# Fitting a minibinder to a DUF2384 protein

A tryptophan near the end of the chain is the most distinctive residue of this site on a DUF2384 domain-containing protein from Gammaproteobacteria. The binder has 73 residues and meets the target with two helices.

Target: MSSMTPEERIVLTRATMVILDSWQLKTEEMRTLLGLSEKTRARSFQKFRSHEPFPDDSGVSRRADYVRKIAGALHTSYPTNPLMGGRWLRQRHRRFGRAPLAVLMEDGEAGLVAVLAELDCTFSWDLSGSRPA

Starting binder: DENLEYRLVIILMQAEDYLDKFKKLARIYREAKKSGSPEAPRIKKPLKFIMKKFRKTMKAIEIFIEEIKKENQ

In silico complex, binder last:
């Protein structure tokens, strides 16, 4: 959040890719979720899984941070079932009237915020905007 | 599962977030108590809540570490 080394950015990128793969998202869904350019190719995602960080863009960084927080909240709720996150995202949720994944795909960054707020009511408590690494 | 270490990073970041929130609220609570503020009792319930969330996340970490141990035998 403050100054990050290139190595730290790569670790966070790879952690985000592990999450997205565990949710069994298509490449197009990953681009939409992260706010990546439509020109971002499948081979770029191979590099994100191994040695390249996401583009240095504040919107992409915020969205990736929300993705990791959503995954953390899901893992805390379902610690023995790594497939449960993807399943939860695809089942119709009463509060949304649709699957949480649909909220994520259709509502942009506000969708990420809405899904995180549903999973973790403490999310709004952190108003500082910066975090220690 | 070769990605277990990255999954652990994700839940450790969650635990760090809850700990940071606890530290901030604890500071606010201590300052309110010292000054005799009527706000002090209103802060205690959120403090208990965040500590409960932290303990739940630590339990998830324990379960995950046991899974890693099984993978590495």
């Amino acid at each position: 959040m403050s100054s990050m080394t290139p190595e730290e950015r790569i670790v966070l990128t790879r952690a985000t890719m592990v999450i997205l793969d565990s949710w069994q998202l298509k490449t197009e869904e990953m681009r939409t979720l992260l706010g990546l350019s439509e020109k971002t190719r499948a081979r770029s995602f191979q590099k994100f899984r191994s040695h390249e960080p996401f583009p240095d863009d504040s919107g992409v960084s915020r969205r990736a941070d929300y993705v990791r927080k959503i995954a953390g909240a899901l893992h805390t709720s379902y610690p023995t079932n790594p497939l449960m996150g993807g399943r939860w995202l695809r089942q119709r949720h009463r509060r949304f009237g649709r699957a949480p994944l649909a909220v994520l795909m259709e509502d942009g960054e506000a969708g990420l915020v809405a899904v995180l707020a549903e999973l973790d009511c403490t999310f709004s408590w952190d108003l500082s905007g910066s975090r220690p690494a | 599962d070769e990605n277990l270490e990255y999954r652990l990073v994700i839940i450790l970041m969650q635990a760090e977030d809850y700990l940071d929130k606890f530290k901030k609220l604890a500071r606010i609570y201590r300052e309110a108590k010292k000054s005799g503020s009527p706000e002090a009792p209103r802060i205690k319930k959120p403090l208990k809540f965040i500590m409960k969330k932290f303990r739940k996340t630590m339990k998830a970490i324990e379960i995950f570490i046991e899974e890693i141990k099984k993978e590495n035998q």

All structures and binding changes here come from computer predictions, not measurements. Each step makes substitutions in the template, the best binder so far, and only an improvement replaces it.

## Step 1

Problem: Binder Y6 lies against target V11, R14, A15 and V18 and hydrogen-bonds to R14. Binder Y18 bonds to target D120, and binder F49 contacts target C121, T122 and W125. Is Y6F+Y18E+F49S expected to increase affinity?

Solution: No; a large decrease is expected, with no reliable pose. Lost hydroxyls, lost aromatic bulk and an acid facing target D120 could all contribute.

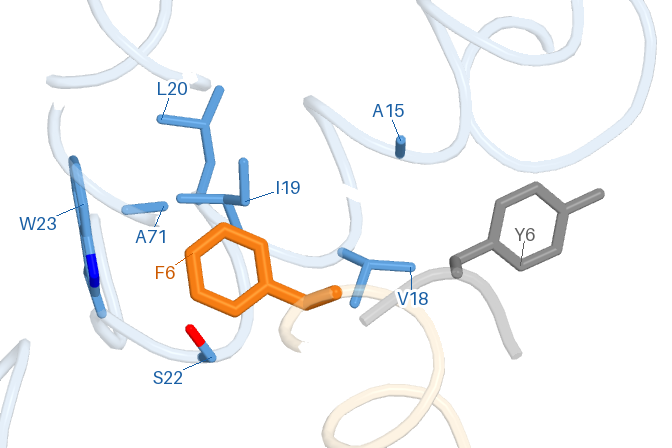
Y6F, overlaid on the earlier pose near target A15, V18 and I19, with the old side chain gray, the new orange and the target blue. These views use one predicted model apiece and draw its polar contacts as dashes; the discussion ignores those that don't recur across predictions.

## Step 2

Problem: Binder N3 touches target V18, binder Q14 touches target G72, and binder Y18 contacts target D120 and T122. Would you predict N3A+Q14R+Y18L to bind more strongly or weakly?

Solution: More weakly. The arginine gains a hydrogen bond to target T76 and a salt bridge to D120, but the alanine and leucine only graze the target. The gains apparently cannot cover the losses.

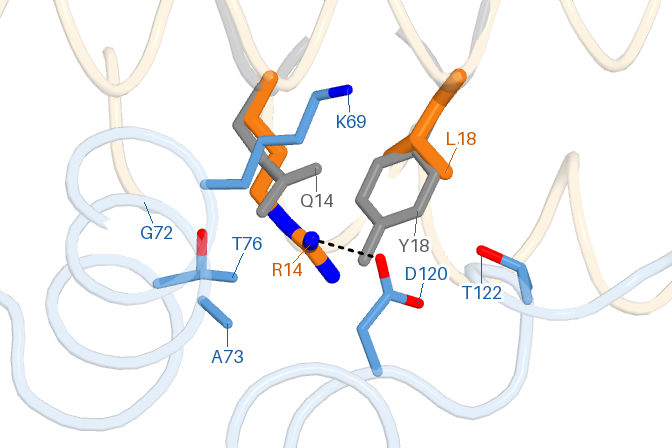
Q14R and Y18L near target G72, T76, D120 and T122.

## Step 3

Problem: Binder K56 rests on target T76, with N3 and Y18 as before. For predicted binding, is N3A+Y18L+K56R an upgrade or a downgrade?

Solution: A large downgrade, without a dependable pose. Every variant so far replaces binder Y18, making it a suspect.

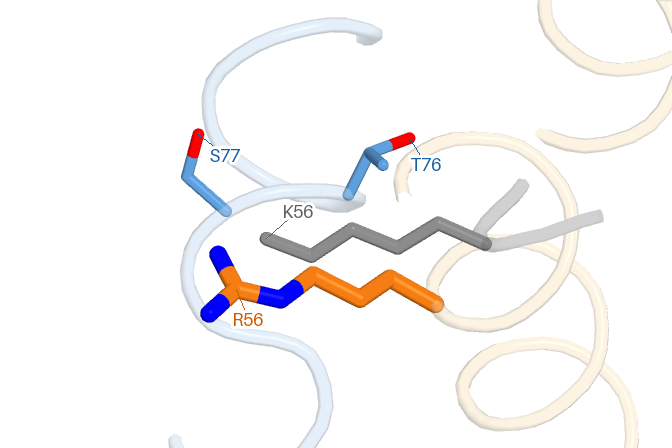
K56R near target T76 and S77.

## Step 4

Problem: Binder I28, in the first helix, has no steady target contact. What does I28H do to the modelled strength of the complex?

Solution: Nothing notable. The histidine merely brushes target L127 and S130, probably too lightly to matter.

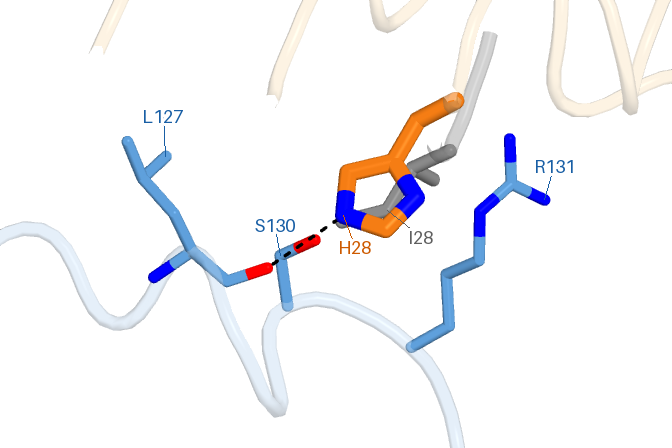
I28H near target L127, S130 and R131.

## Step 5

Problem: Binder Y18, in the first helix, bonds to target D120 and packs against D120 and T122. Predict the consequence of Y18T for target engagement.

Solution: Probably much weaker engagement; no trustworthy pose emerges. Threonine keeps a hydroxyl but is likely too short to deliver it to target D120.

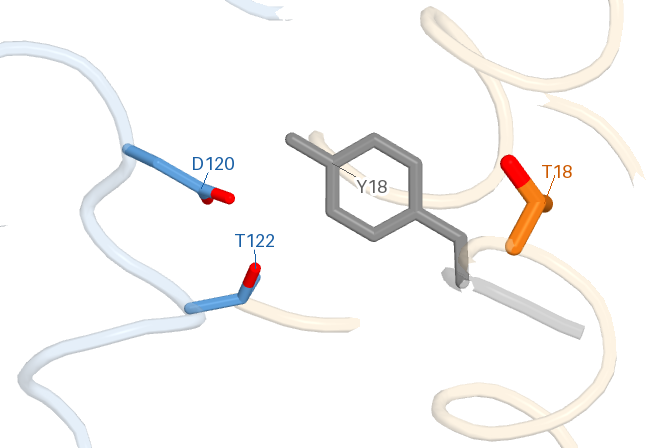
Y18T near target D120 and T122.

## Step 6

Problem: Binder Y18 meets target D120 with both ring and hydroxyl. What happens to predicted binding with Y18W?

Solution: It deteriorates sharply, and the pose is again uncertain. Aromatic bulk seems insufficient without a suitably placed hydrogen-bond donor.

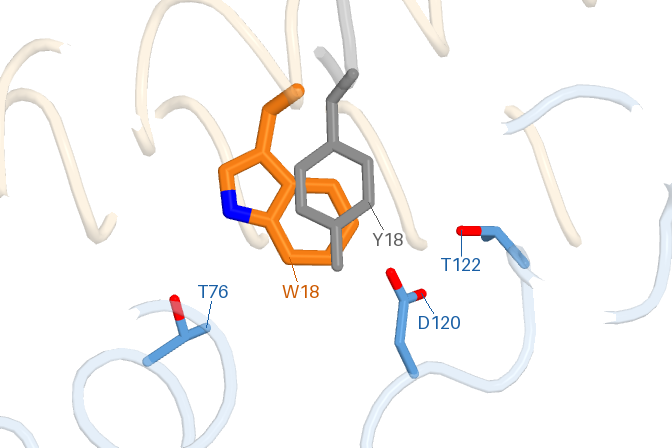
Y18W near target T76, D120 and T122.

## Step 7

Problem: Binder P46, in the second helix, sits against target W125. Is P46M expected to increase affinity?

Solution: Yes, an increase is expected, and P46M joins the template. Methionine touches the same tryptophan, but its long, flexible side chain may fit the ring better.

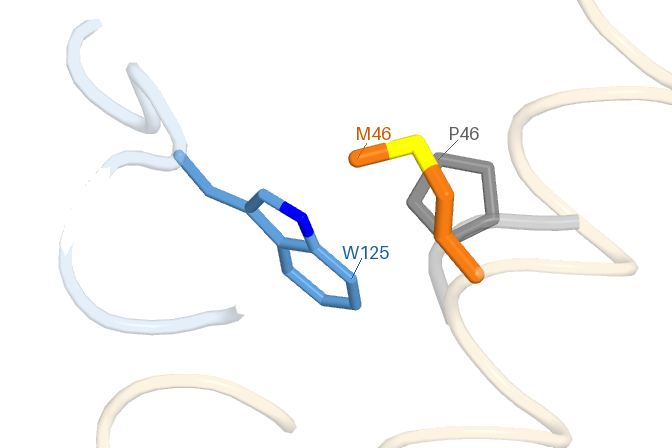
P46M beside target W125.

## Step 8

Problem: Binder R7, in the first helix, only skims target V18, H75 and P82. Would you predict R7W to be a stronger or weaker binder?

Solution: Stronger, so R7W is kept. Tryptophan settles against target V18, I19, A71 and H75, while binder I10 shifts from target A71 to A15. This largely nonpolar patch plausibly prefers a broad ring to a charge.

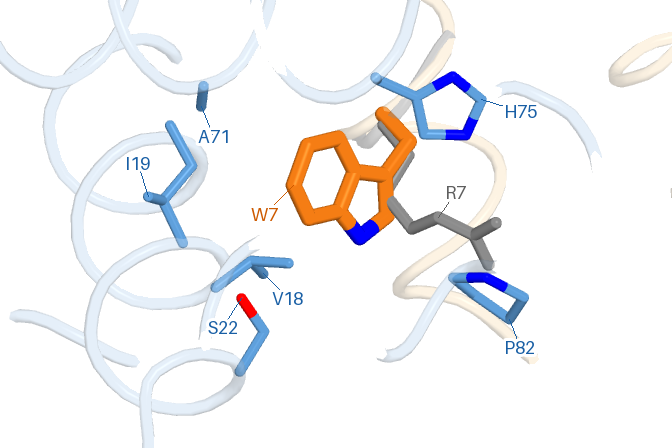
R7W among target V18, I19, A71 and H75.

## Step 9

Problem: Binder A60, in the second helix, grazes target H75. For predicted binding, is A60G an upgrade or a downgrade?

Solution: Neither; a sideways move. Glycine lightly touches target H75 and P79, and gains and losses elsewhere seem to cancel.

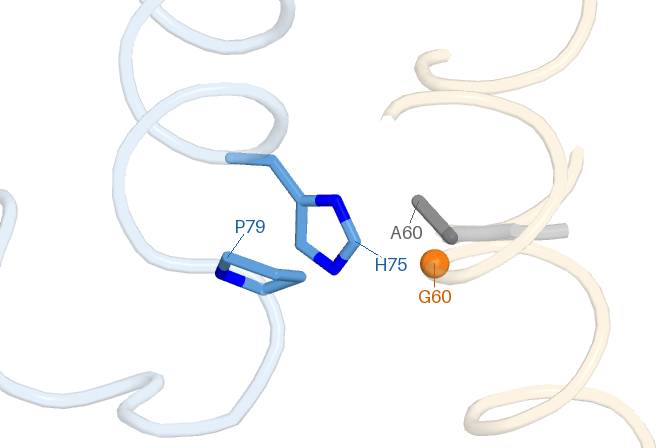
A60G near target H75 and P79.

## Step 10

Problem: In the current template, binder I28 contacts target S130. What does I28H do to the modelled strength of the complex?

Solution: Nothing notable. Histidine keeps that contact and bonds to the backbone of target L127, but such an edge bond may be no better than one to water.

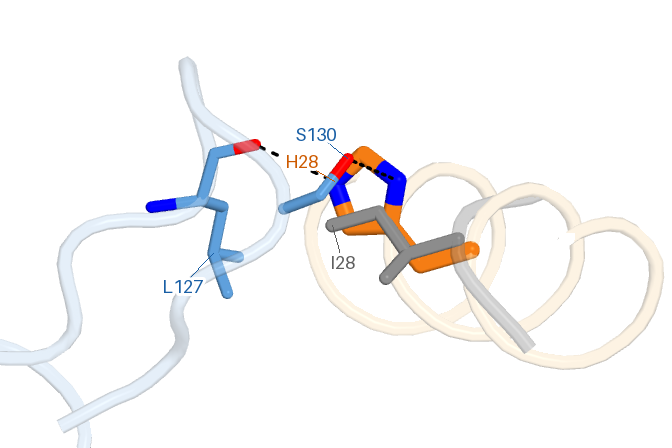
I28H near target L127 and S130.

## Step 11

Problem: Binder M46 lies on target W125. Predict the consequence of M46V for target engagement.

Solution: Probably weaker engagement. Valine still touches target W125, but binder L25 no longer does. Like proline, valine may lack the reach for a good fit.

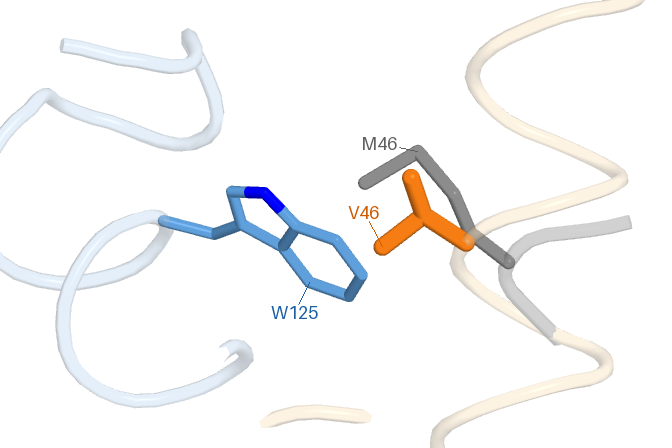
M46V beside target W125.

## Step 12

Problem: Binder I11 touches target H75, binder I28 touches target S130, and binder F49 covers target C121, T122 and W125. What happens to predicted binding with I11L+I28H+F49H?

Solution: It improves, and all three enter the template. Binder L11 stays on target H75, and binder H49 keeps target C121 and W125. Binder H28 reaches target S130, P132 and the G129 backbone, while binder D17 gains a salt bridge to target K69. No single substitution can be credited.

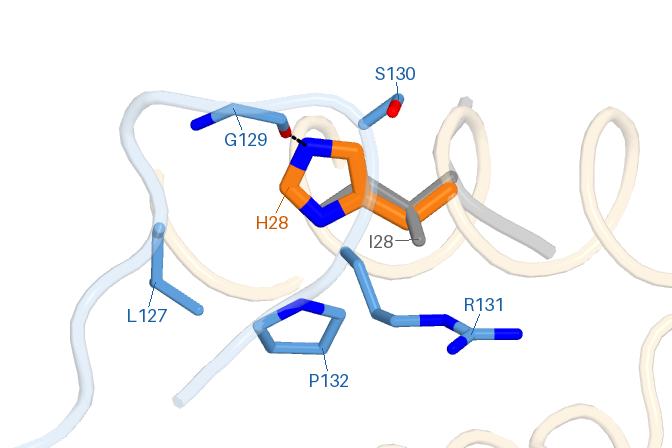
I28H near target G129, S130 and P132.

## Step 13

Problem: Binder N3 contacts target V18, binder K24 contacts target L127, and binder H28 meets target G129, S130 and P132. Is N3P+K24D+H28V expected to increase affinity?

Solution: No; a large decrease is expected. Proline hardly touches target V18, and the other two lose steady contact. Binder K21 also loses packing and a backbone bond at target T122, and binder H49 leaves target W125. This end of the interface seems to loosen, though the cause is not isolated.

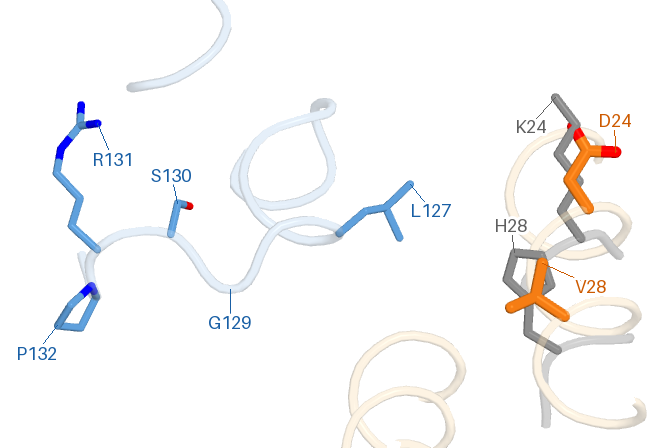
H28V and K24D near target L127, G129, S130 and P132.

## Step 14

Problem: Binder L11 and F64 both touch target H75, and binder I43 touches target P132. Would you predict L11H+I43K+F64Q to be stronger or weaker?

Solution: Neither; comparable to before. The histidine bonds to target H75 and the glutamine to the target P79 backbone. The lysine loses contact and binder L25 leaves target W125, perhaps offsetting those gains.

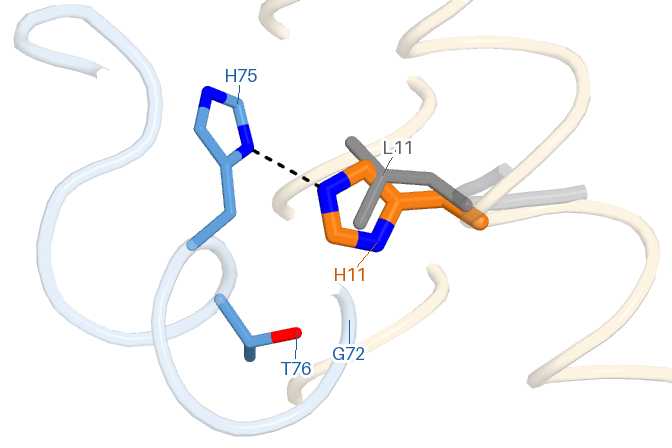
L11H near target G72, H75 and T76.

## Step 15

Problem: Binder H28 bonds to the target G129 backbone and contacts S130 and P132. For predicted binding, is H28A an upgrade or a downgrade?

Solution: Neither. Alanine makes no lasting contact, and the salt bridge from binder D17 to target K69 disappears. Both interactions appear dispensable.

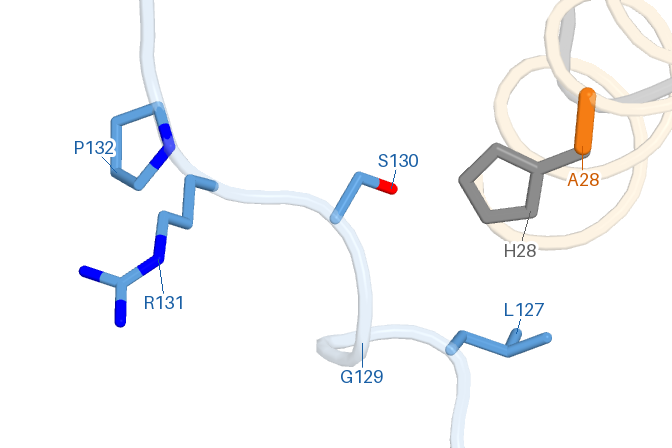
H28A near target G129, S130 and P132.

## Step 16

Problem: Binder H28 still faces target G129, S130 and P132. What does H28L do to the modelled strength of the complex?

Solution: Nothing notable. Leucine loses the same interactions as alanine, suggesting that the target's tail contributes little here.

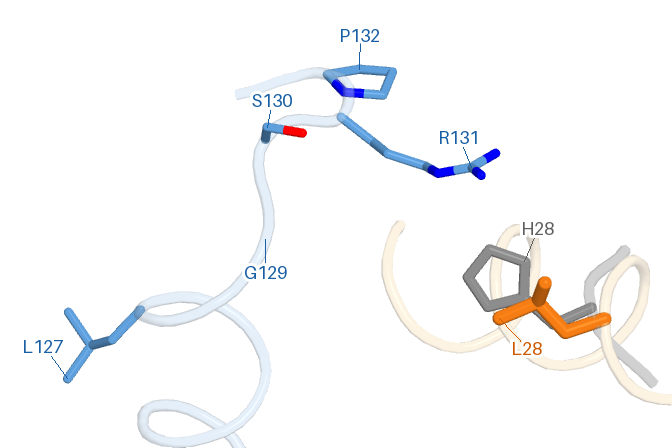
H28L near target G129, S130 and P132.

## Step 17

Problem: Binder Y18 packs against and bonds to target D120. Predict the consequence of Y18H for target engagement.

Solution: Probably weaker engagement. Histidine holds no steady contact, and binder I50 leaves target W125. Of the residues tried, only tyrosine seems to have the right reach and shape.

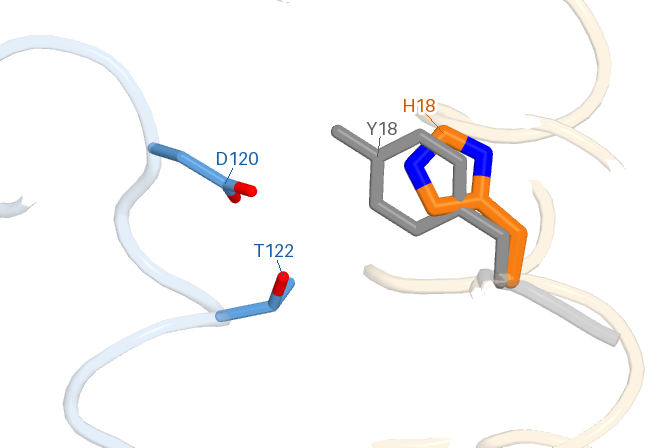
Y18H near target D120 and T122.

## Step 18

Problem: Binder F64, in the second helix, rests on target H75. What happens to predicted binding with F64Q?

Solution: It improves, and F64Q is kept. Glutamine hydrogen-bonds to target H75, and binder Q14 gains a bond to target T76. A polar partner may suit this side of the histidine, a benefit perhaps masked by the other substitutions in step 14.

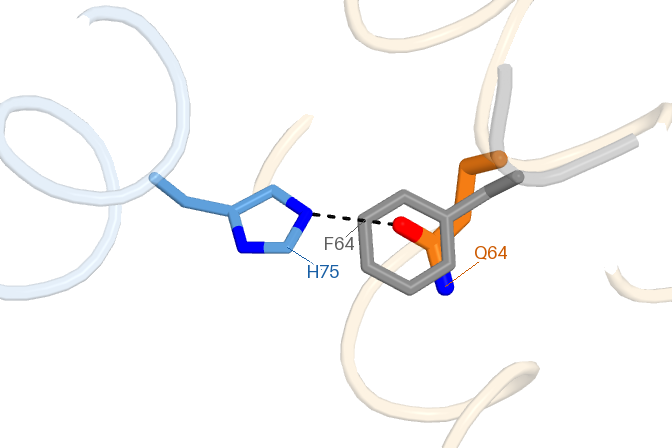
F64Q beside target H75.

## Step 19

Problem: Binder H49, in the second helix, touches target W125. Is H49L expected to increase affinity?

Solution: No; no change is expected, so the template stands. Leucine contacts target C121, T122 and W125, but binder K21, K24 and L25 lose packing nearby, which may even things out.

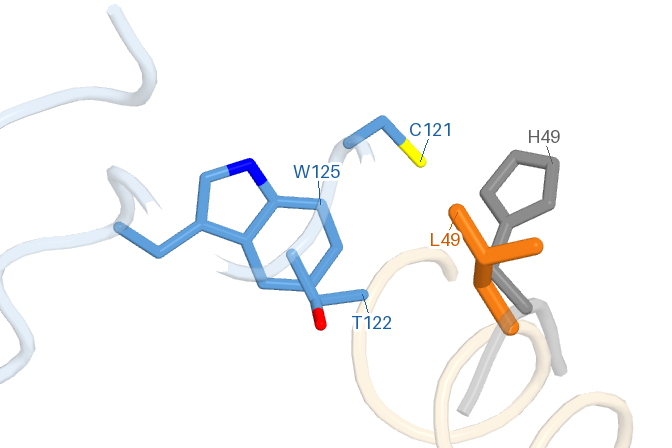
H49L near target C121, T122 and W125.

## What the target wants

The best design carries R7W+I11L+I28H+P46M+F49H+F64Q. It has a confidently modelled interface and is predicted to bind far better than the starting binder.

Final binder: DENLEYWLVILLMQAEDYLDKFKKLARHYREAKKSGSPEAPRIKKMLKHIMKKFRKTMKAIEIQIEEIKKENQ

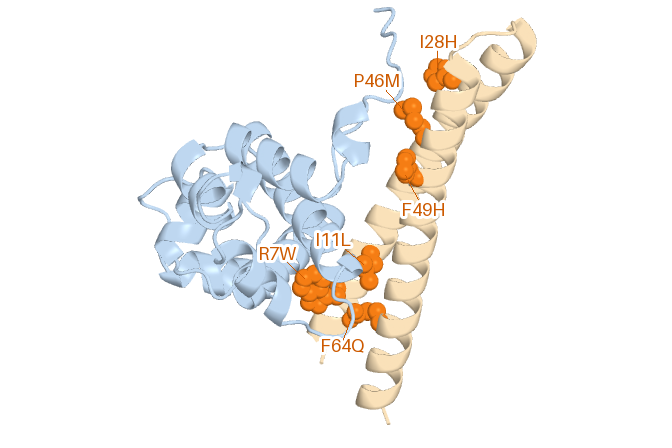
The final complex, with the target pale blue, the binder pale orange and the changed side chains as orange spheres.

The predictions favor tyrosine at binder position 18, bonded to target D120, and tryptophan at 7, covering target V18, I19, A71 and H75. Binder Y6 and I10 extend that nonpolar contact, though neither is tested alone.

Around target W125, they favor long, flexible methionine at binder position 46, supported by binder L25 and I50, with histidine or leucine at 49. Glutamine at binder position 64 suits target H75, and binder Q14 and K21 supply hydrogen bonds to target T76 and T122. Binder position 28 is tolerant, and extra contacts there bring no clear predicted gain.

The predictions argue against replacing binder Y18, shortening binder M46, or making the combined N3P+K24D+H28V change.